Nanobody design against an ABM domain-containing protein

Target sequence: MTATPNGYVTVIWQTRAKPGRETDLKDFISAAVTPSRNDPGNIDYEAHEVEGQPGSFVIYERWESREHLDAHLGAPRMADLVPRMLELIDGSIEDGITLLRPFRPAR

Starting nanobody, numbered sequentially along the chain: EVQLVESGGGLVQPGGSLRLSCAASRFTFSTYFMYWVRQAPGKGLEWVSEINQDGGSTKYPDSVKGRFTISRDNAKNTLYLQMNSLRPEDTAVYYCAAIRYVPSPDKVIFELYRGQGTLVTVSS

Predicted structure:
Amino acid sequence: MTATPNGYVTVIWQTRAKPGRETDLKDFISAAVTPSRNDPGNIDYEAHEVEGQPGSFVIYERWESREHLDAHLGAPRMADLVPRMLELIDGSIEDGITLLRPFRPAR
Amino acid sequence: EVQLVESGGGLVQPGGSLRLSCAASRFTFSTYFMYWVRQAPGKGLEWVSEINQDGGSTKYPDSVKGRFTISRDNAKNTLYLQMNSLRPEDTAVYYCAAIRYVPSPDKVIFELYRGQGTLVTVSS
């Protein structure tokens, strides 16, 4: 393998609130943005509402390495947040997460 | 199969104290973040405490801060909740729970377990 990986890990986290919990989930995600940006190795952490779909969100993340992402997800703050988030979302966290690896653009 | 078994619940008067225990088995206890949640009659689940793997970090919501203390003994695979200055609104079923993030090459996995609960009733 001669190509050096970019090293960055891109995460797309898609999630949808349970009926009636849309504002609660938005507030929850909003409160998570700044602390996540302060975790070591975070490059981007940007929350989005899906246009035309109230209560549906997409969070775009970039991390310097998989080890940084793993540390973020394994942090004490995350253990506090995950059970509370599960009470607000429709479905699971795992099913909404896509891990991406950037590839080189054509020049 | 992972097992979490809570004990120590019961009837207590306002202002009283109880100590809950949670015996853990069939997993590596020291690798899990542990927490307590409670469910009052007709209500949803409420977080009441958490503790990290080595016990060095604990967290409480304002509703119990200063009254409840979480601790763990990794040699005995046991989680504790000391509850002081109990109030009628603390009446609930209390559940011991464990969470661990599991690194995986191509997905994100959280292992989450919860016990059967122990009832705490605070009443005159």

All structures and outcomes here came from comparing computed predictions, and none was measured.

Trial 1. Phe110Arg, in the binder's CDR3, made predicted binding much weaker than in the starting design. The phenyl ring had rested against target Leu73, Met78 and Val82, with a backbone hydrogen bond linking the residue to target Glu94. The arginine variant could not be placed reliably, probably because a charged side chain suited this nonpolar patch poorly. The starting design remained the current lead.

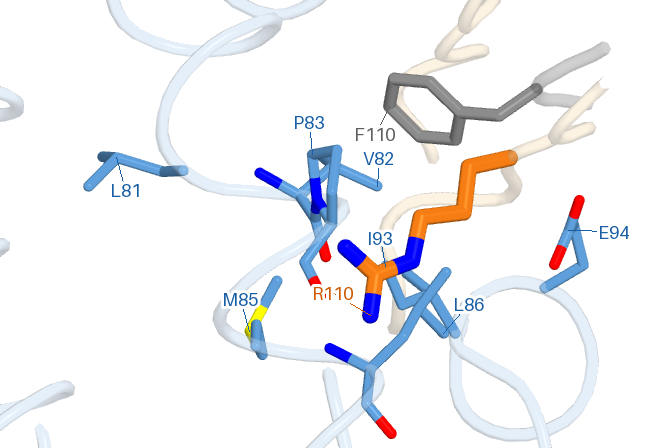
Phe110Arg laid onto the earlier pose, with the old side chain in gray, the new one in orange and target residues, including Val82, Ile93 and Glu94, in blue. Only one of the repeated predictions is pictured each time, with dashes for its possible hydrogen bonds; a bond that most other predictions lack is treated as absent in the text.

Trial 2. Gly55Asp in CDR2, with Ile99Tyr and Ile109Gly in CDR3, left predicted affinity about the same. Tyr99 lay against target Ala79 and Val82, as the isoleucine had, while positions 55 and 109 had little or no target contact in either form. Binder Phe110 traded target Met78 and Val82 for Ile97, so the nonpolar contacts seemed rearranged rather than improved. The swaps were not kept.

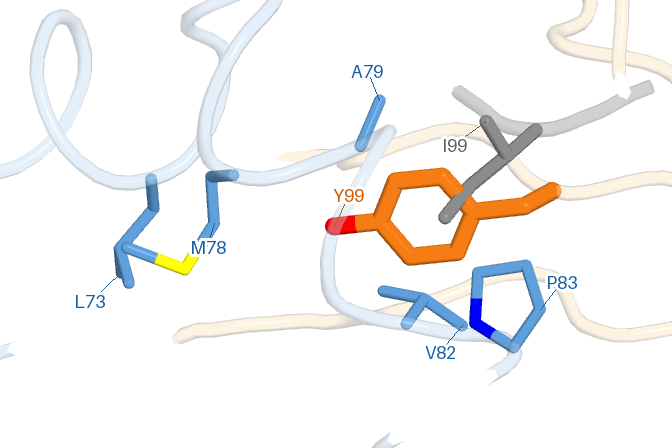
Ile99Tyr with target Leu73, Met78, Ala79, Val82 and Pro83.

Trial 3. With Lys59Arg in CDR2 and Asp106Leu and Val108Trp in CDR3, the nanobody was far less likely to bind, by the model. Lys59 had formed a salt bridge with target Asp80, Val108 had sat against target Leu73 and Ile97, and Asp106 had only grazed the target. No dependable complex emerged, and the swaps were dropped. Tryptophan may have been too bulky for the valine's place, but its effect was not isolated.

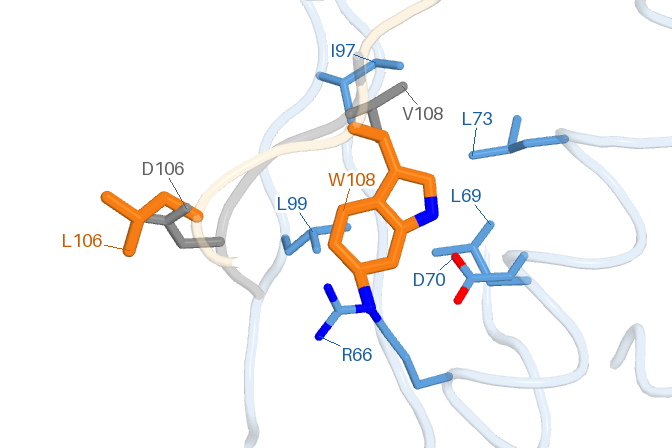
Val108Trp and Asp106Leu near target Arg66, Leu73, Ile97 and Leu99.

Trial 4. The CDR3 swap Lys107Gly made no appreciable difference to predicted binding. The lysine had only brushed target Arg66 and Leu99. Glycine formed a backbone hydrogen bond to Arg66 while binder Pro105 lost its own, an exchange that plausibly cancelled out. The current lead kept its lysine.

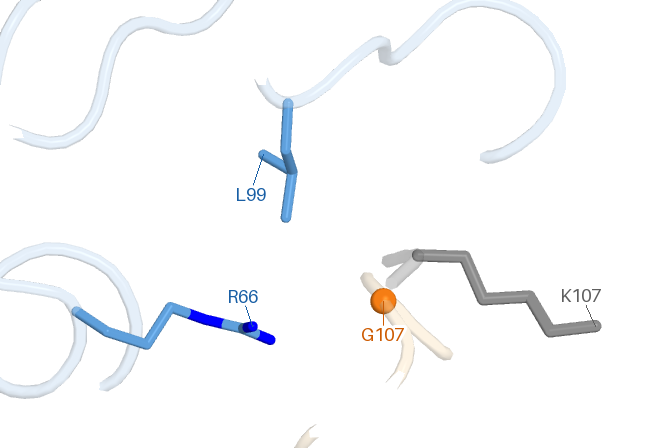
Lys107Gly beside target Arg66 and Leu99.

Trial 5. Predicted affinity decreased sharply with Phe110Lys. Without the ring that had met target Leu73, Met78 and Val82, the model found no convincing bound arrangement. As with arginine, a flexible, positively charged side chain appeared to be a poor substitute on this hydrophobic surface, and the swap was discarded.

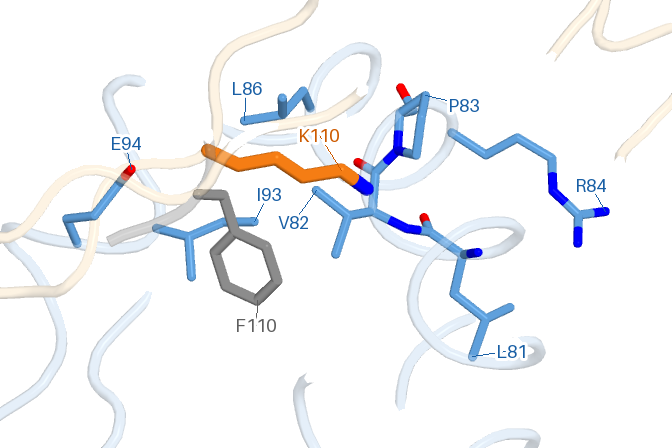
Phe110Lys laid onto the earlier pose, near target Val82, Leu86, Ile93 and Glu94.

Trial 6. Ile99Tyr, Ser104Gly and Val108Ser, all in CDR3, together made predicted binding stronger. Tyr99 kept the contacts with target Ala79 and Val82 and added a hydrogen bond to the backbone of target Leu73. Ser108 gave up valine's contacts with target Leu73 and Ile97 for a hydrogen bond to target Arg66, and Gly104 preserved a backbone bond to that arginine. Elsewhere, binder Tyr35 gained a hydrogen bond to the target's Ala79 backbone and contact with Val82, while binder Pro105 let go of Arg66 and Phe110 of Val82. The new polar contacts may have outweighed the losses, though no single swap could be credited. This variant became the current lead.

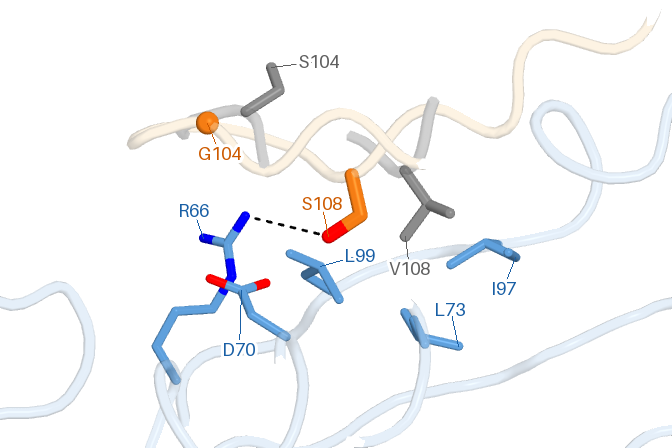
Val108Ser and Ser104Gly with target Arg66, Asp70, Leu73 and Ile97.

Trial 7. Phe110Lys, now made in the current lead, left the design much less likely to bind, by the model. In this background the ring had touched target Leu73, Ile93, Glu94 and Ile97, and the lysine variant again had no trustworthy placement. The ring's neighbours had shifted but were still mostly nonpolar, which probably explained the repeated result. Phe110 stayed.

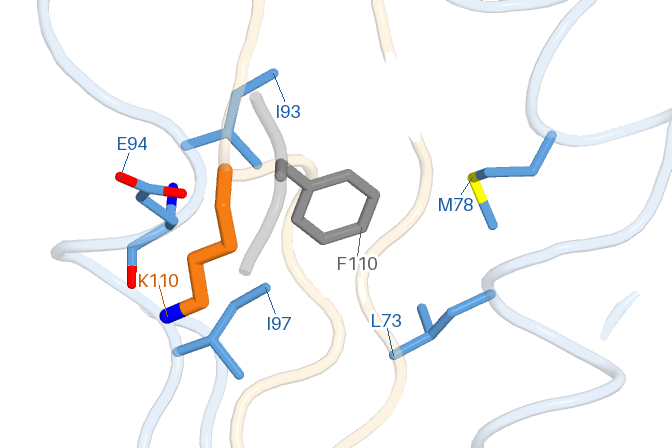
Phe110Lys laid onto the earlier pose, among target Leu73, Met78, Ile93, Glu94 and Ile97.

Trial 8. Combining Phe33Leu in CDR1 with Tyr99Trp and Glu111Arg in CDR3 greatly decreased predicted affinity. Phe33 and Tyr99 had both leaned on target Ala79, with Tyr99 also reaching target Val82 and the Leu73 backbone. Glu111 had made only glancing contact with target Glu94. The predicted complex was too uncertain to show new contacts. Shrinking one ring position and enlarging the other may have spoiled the fit around Ala79, although the charge reversal could also have mattered. None of the swaps was retained.

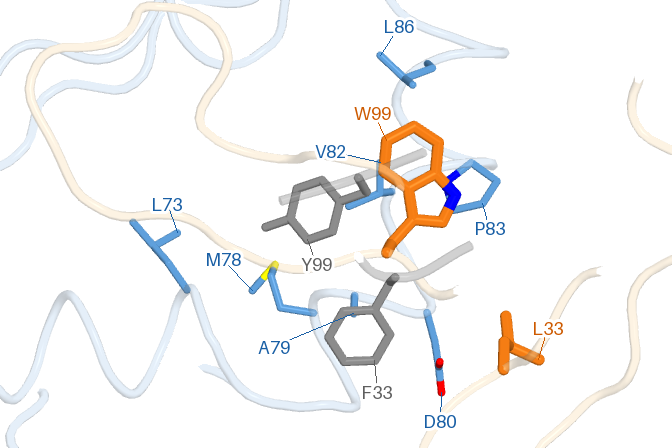
Tyr99Trp and Phe33Leu near target Leu73, Ala79, Asp80 and Val82.

Trial 9. Predicted binding was weaker after the CDR3 swaps Ser108Ala, Ile109Leu and Leu112Arg. Alanine could not make serine's hydrogen bond to target Arg66, and Leu109 lost isoleucine's contact with target Glu94. Arg112 formed a salt bridge with Glu94 and still touched target Leu86, but no longer Val82. Binder Tyr35 and Tyr99 also lost their hydrogen bonds to the target backbone. The salt bridge apparently did not make up for these losses, and the current lead was unchanged.

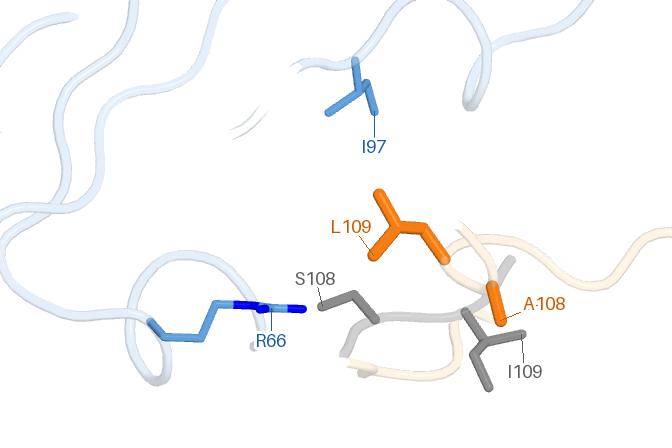
Ser108Ala and Ile109Leu with target Arg66 and Ile97, the old binder laid onto the new pose.

Trial 10. Tyr32Phe in CDR1, with Tyr99Phe and Gly104Ser in CDR3, increased predicted affinity. Phe99 held on to target Ala79 and Val82 but lacked the hydroxyl that had bonded to target Leu73. The restored Ser104 kept the backbone bond to target Arg66, and binder Pro105 regained its bond to that residue as Ser108 lost its own. Position 32 had no lasting target contact before or after. These contacts did not clearly explain the gain, and the swaps were carried forward together in the current lead.

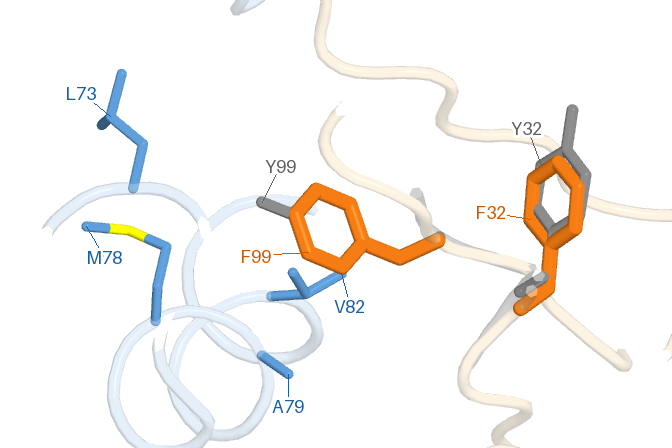
Tyr99Phe and Tyr32Phe with target Leu73, Met78, Ala79 and Val82.

Trial 11. Phe99Met, Pro103Ser and Phe110Gly, all in CDR3, made the nanobody far less likely to bind, by the model. Phe99 had covered target Ala79 and Val82, Pro103 had met target Asp70, and Phe110 had nestled among target Leu73, Met78, Ile93 and Ile97. The variant had no well-defined position on the target and was set aside. Removing both aromatic rings and a proline probably cost nonpolar surface and loop rigidity at once.

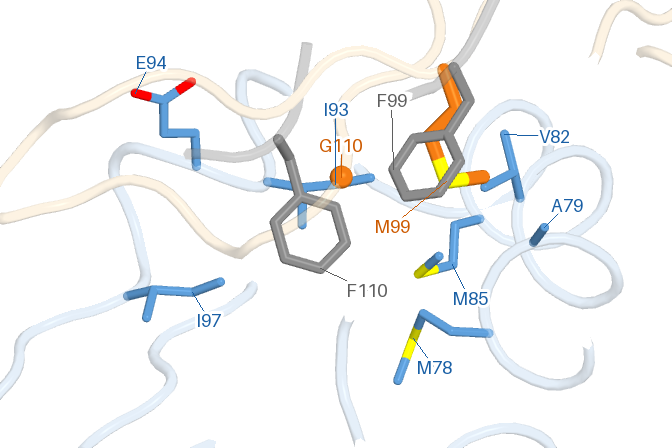
Phe110Gly and Phe99Met laid onto the earlier pose, near target Met78, Ala79, Val82, Ile93 and Ile97.

Trial 12. Leu112Thr, late in CDR3, made predicted binding much weaker. Leucine had lain against target Val82 and Leu86, whereas the shorter, more polar threonine found no stable partner. Binder Phe110 also lost its backbone hydrogen bond to target Glu94. This single swap suggested that position 112 needed both reach and a nonpolar tip, consistent with the loss of Val82 contact by arginine in trial 9. Leu112 was retained.

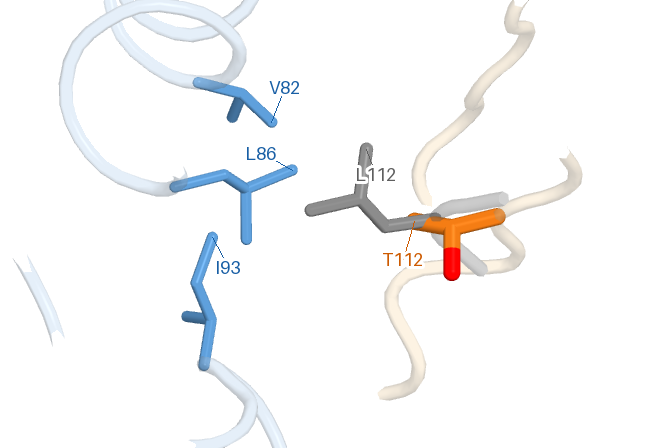
Leu112Thr with target Val82, Leu86 and Ile93.

Trial 13. With Ile109Gly alone, the design was more likely to bind, by the model. The isoleucine had only skimmed target Glu94, and glycine made no persistent contact. Around it, binder Ser108 settled against target Ile97, and Phe110 exchanged its backbone bond to Glu94 for close packing. Framework Trp47 gained a backbone hydrogen bond to target Glu87, while binder Pro105 and Lys107 lost theirs to target Arg66. Glycine's flexibility may have let the loop reseat, though the same swap had brought no net gain in the different company of trial 2. The variant became the current lead.

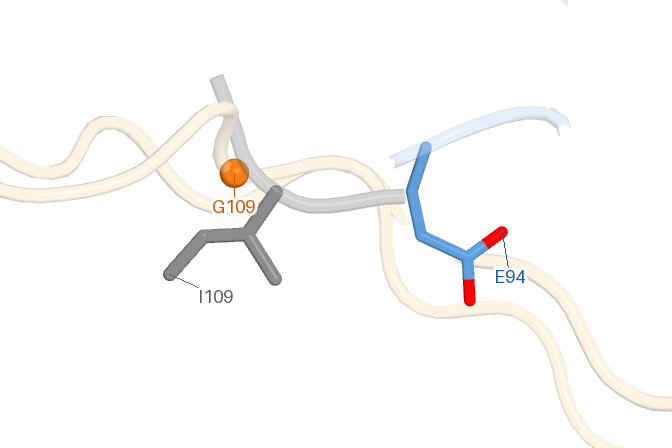
Ile109Gly beside target Glu94.

Trial 14. Predicted affinity was essentially unchanged by Glu50His in CDR2. The glutamate had sat against target Asp80, close to a like charge, and histidine replaced that pairing with a hydrogen bond. Binder Trp47, however, lost its backbone bond to target Glu87, which may have offset any relief from repulsion. The swap was not adopted.

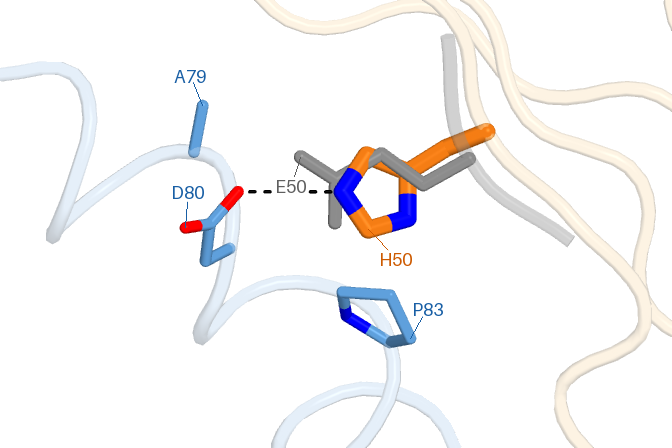
Glu50His with target Ala79, Asp80 and Pro83.

Trial 15. The CDR3 swaps Tyr101Asn, Pro103Trp and Ser108Tyr decreased predicted affinity steeply. Tyr101 had hydrogen-bonded to target Asp70 and stretched across Asp70, Leu73 and Gly74, while Pro103 had touched Asp70 and Ser108 target Ile97. The model could not settle on a complex. Loss of the ring at 101 and crowding at the two small positions were both plausible causes, and the current lead stood.

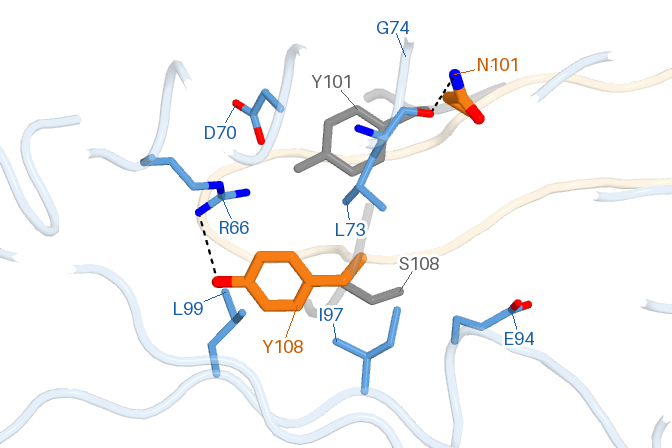
Ser108Tyr and Tyr101Asn near target Arg66, Asp70, Leu73, Gly74 and Ile97.

Trial 16. Phe99Tyr made predicted binding weaker. Tyrosine kept the contacts with target Ala79 and Val82 and restored the hydrogen bond to the target's Leu73 backbone, so the contacts alone did not account for the decline. Stripping water from the hydroxyl may have cost more than the bond returned. Made alone, the swap showed a preference for phenylalanine in this background, and Phe99 was kept.

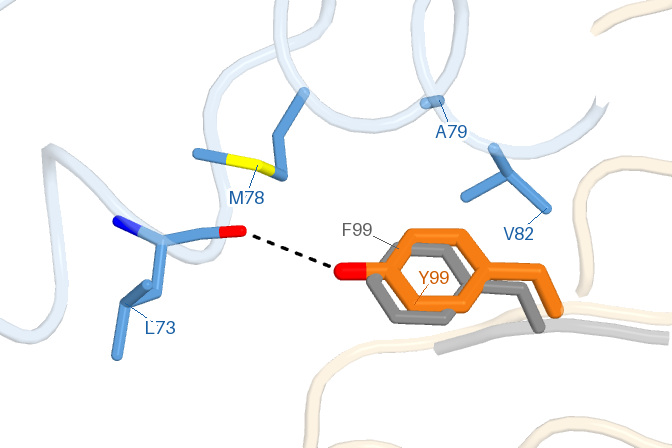
Phe99Tyr among target Leu73, Met78, Ala79 and Val82.

Trial 17. After Tyr35Trp in CDR1, the nanobody was much less likely to bind, by the model. Tryptophan touched target Ala79, Val82 and Pro83 but lacked tyrosine's hydrogen bond to the Ala79 backbone. Binder Trp47 lost its bond to target Glu87, binder Glu50 lost its packing against target Asp80, and binder Arg114 came near the like charge of target Lys18. Although binder Phe110 gained contact with target Met85, the larger ring seemed to have disturbed the wider fit. The swap was rejected.

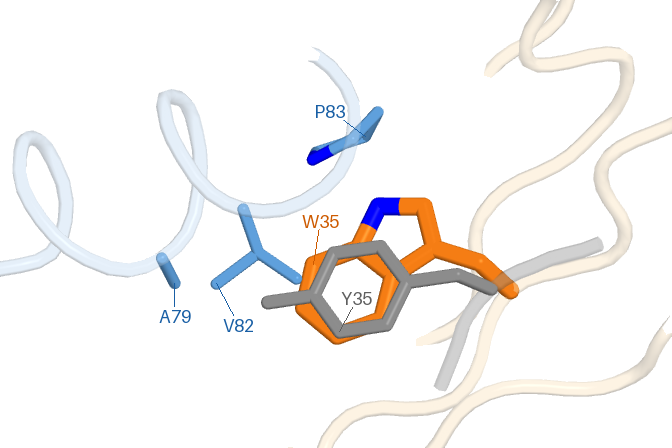
Tyr35Trp with target Ala79, Val82 and Pro83.

The best design overall came from trial 13. It differed from the start by Tyr32Phe, Ile99Phe, Val108Ser and Ile109Gly, its predicted binding was far stronger, and its interface was modelled with confidence.

Final sequence: EVQLVESGGGLVQPGGSLRLSCAASRFTFSTFFMYWVRQAPGKGLEWVSEINQDGGSTKYPDSVKGRFTISRDNAKNTLYLQMNSLRPEDTAVYYCAAFRYVPSPDKSGFELYRGQGTLVTVSS

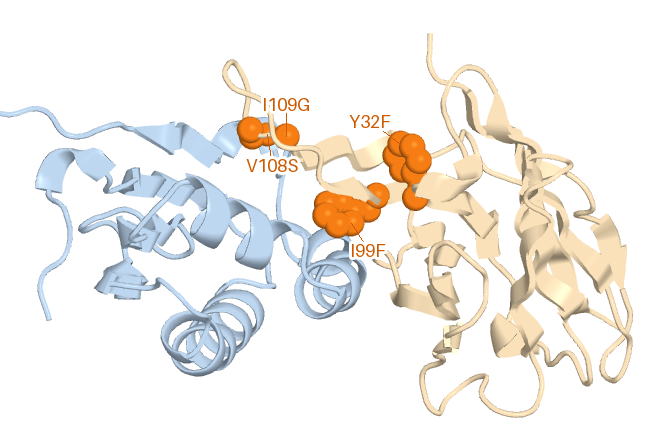
The whole final complex, with the target in pale blue, the binder in pale orange and the side chains that differ from the start as orange spheres.

Against this largely helical site, the predictions favored a binder with a hydrophobic CDR3 core. That meant Phe110 against target Met78, Ile93 and Ile97, Leu112 against target Val82 and Leu86, and phenylalanine rather than tyrosine at 99, over target Ala79 and Val82. In CDR1 they favored Tyr35, which combined a ring of suitable size with a hydrogen bond to the target backbone. Glycine at 109 helped in the later background, and serine at 108 was compatible with the best fit, though never tested alone.

Around that core, the favored design paired binder Tyr101 with target Asp70, binder Ser104 with target Arg66 through a backbone bond, and binder Lys59 with target Asp80, although the separate worth of these contacts was not established. The predictions argued against a positive charge at 110, a short polar residue at 112 and tryptophan at 35, and less certainly against bulky rings at 108. An added hydrogen bond or salt bridge was not enough by itself to strengthen predicted binding.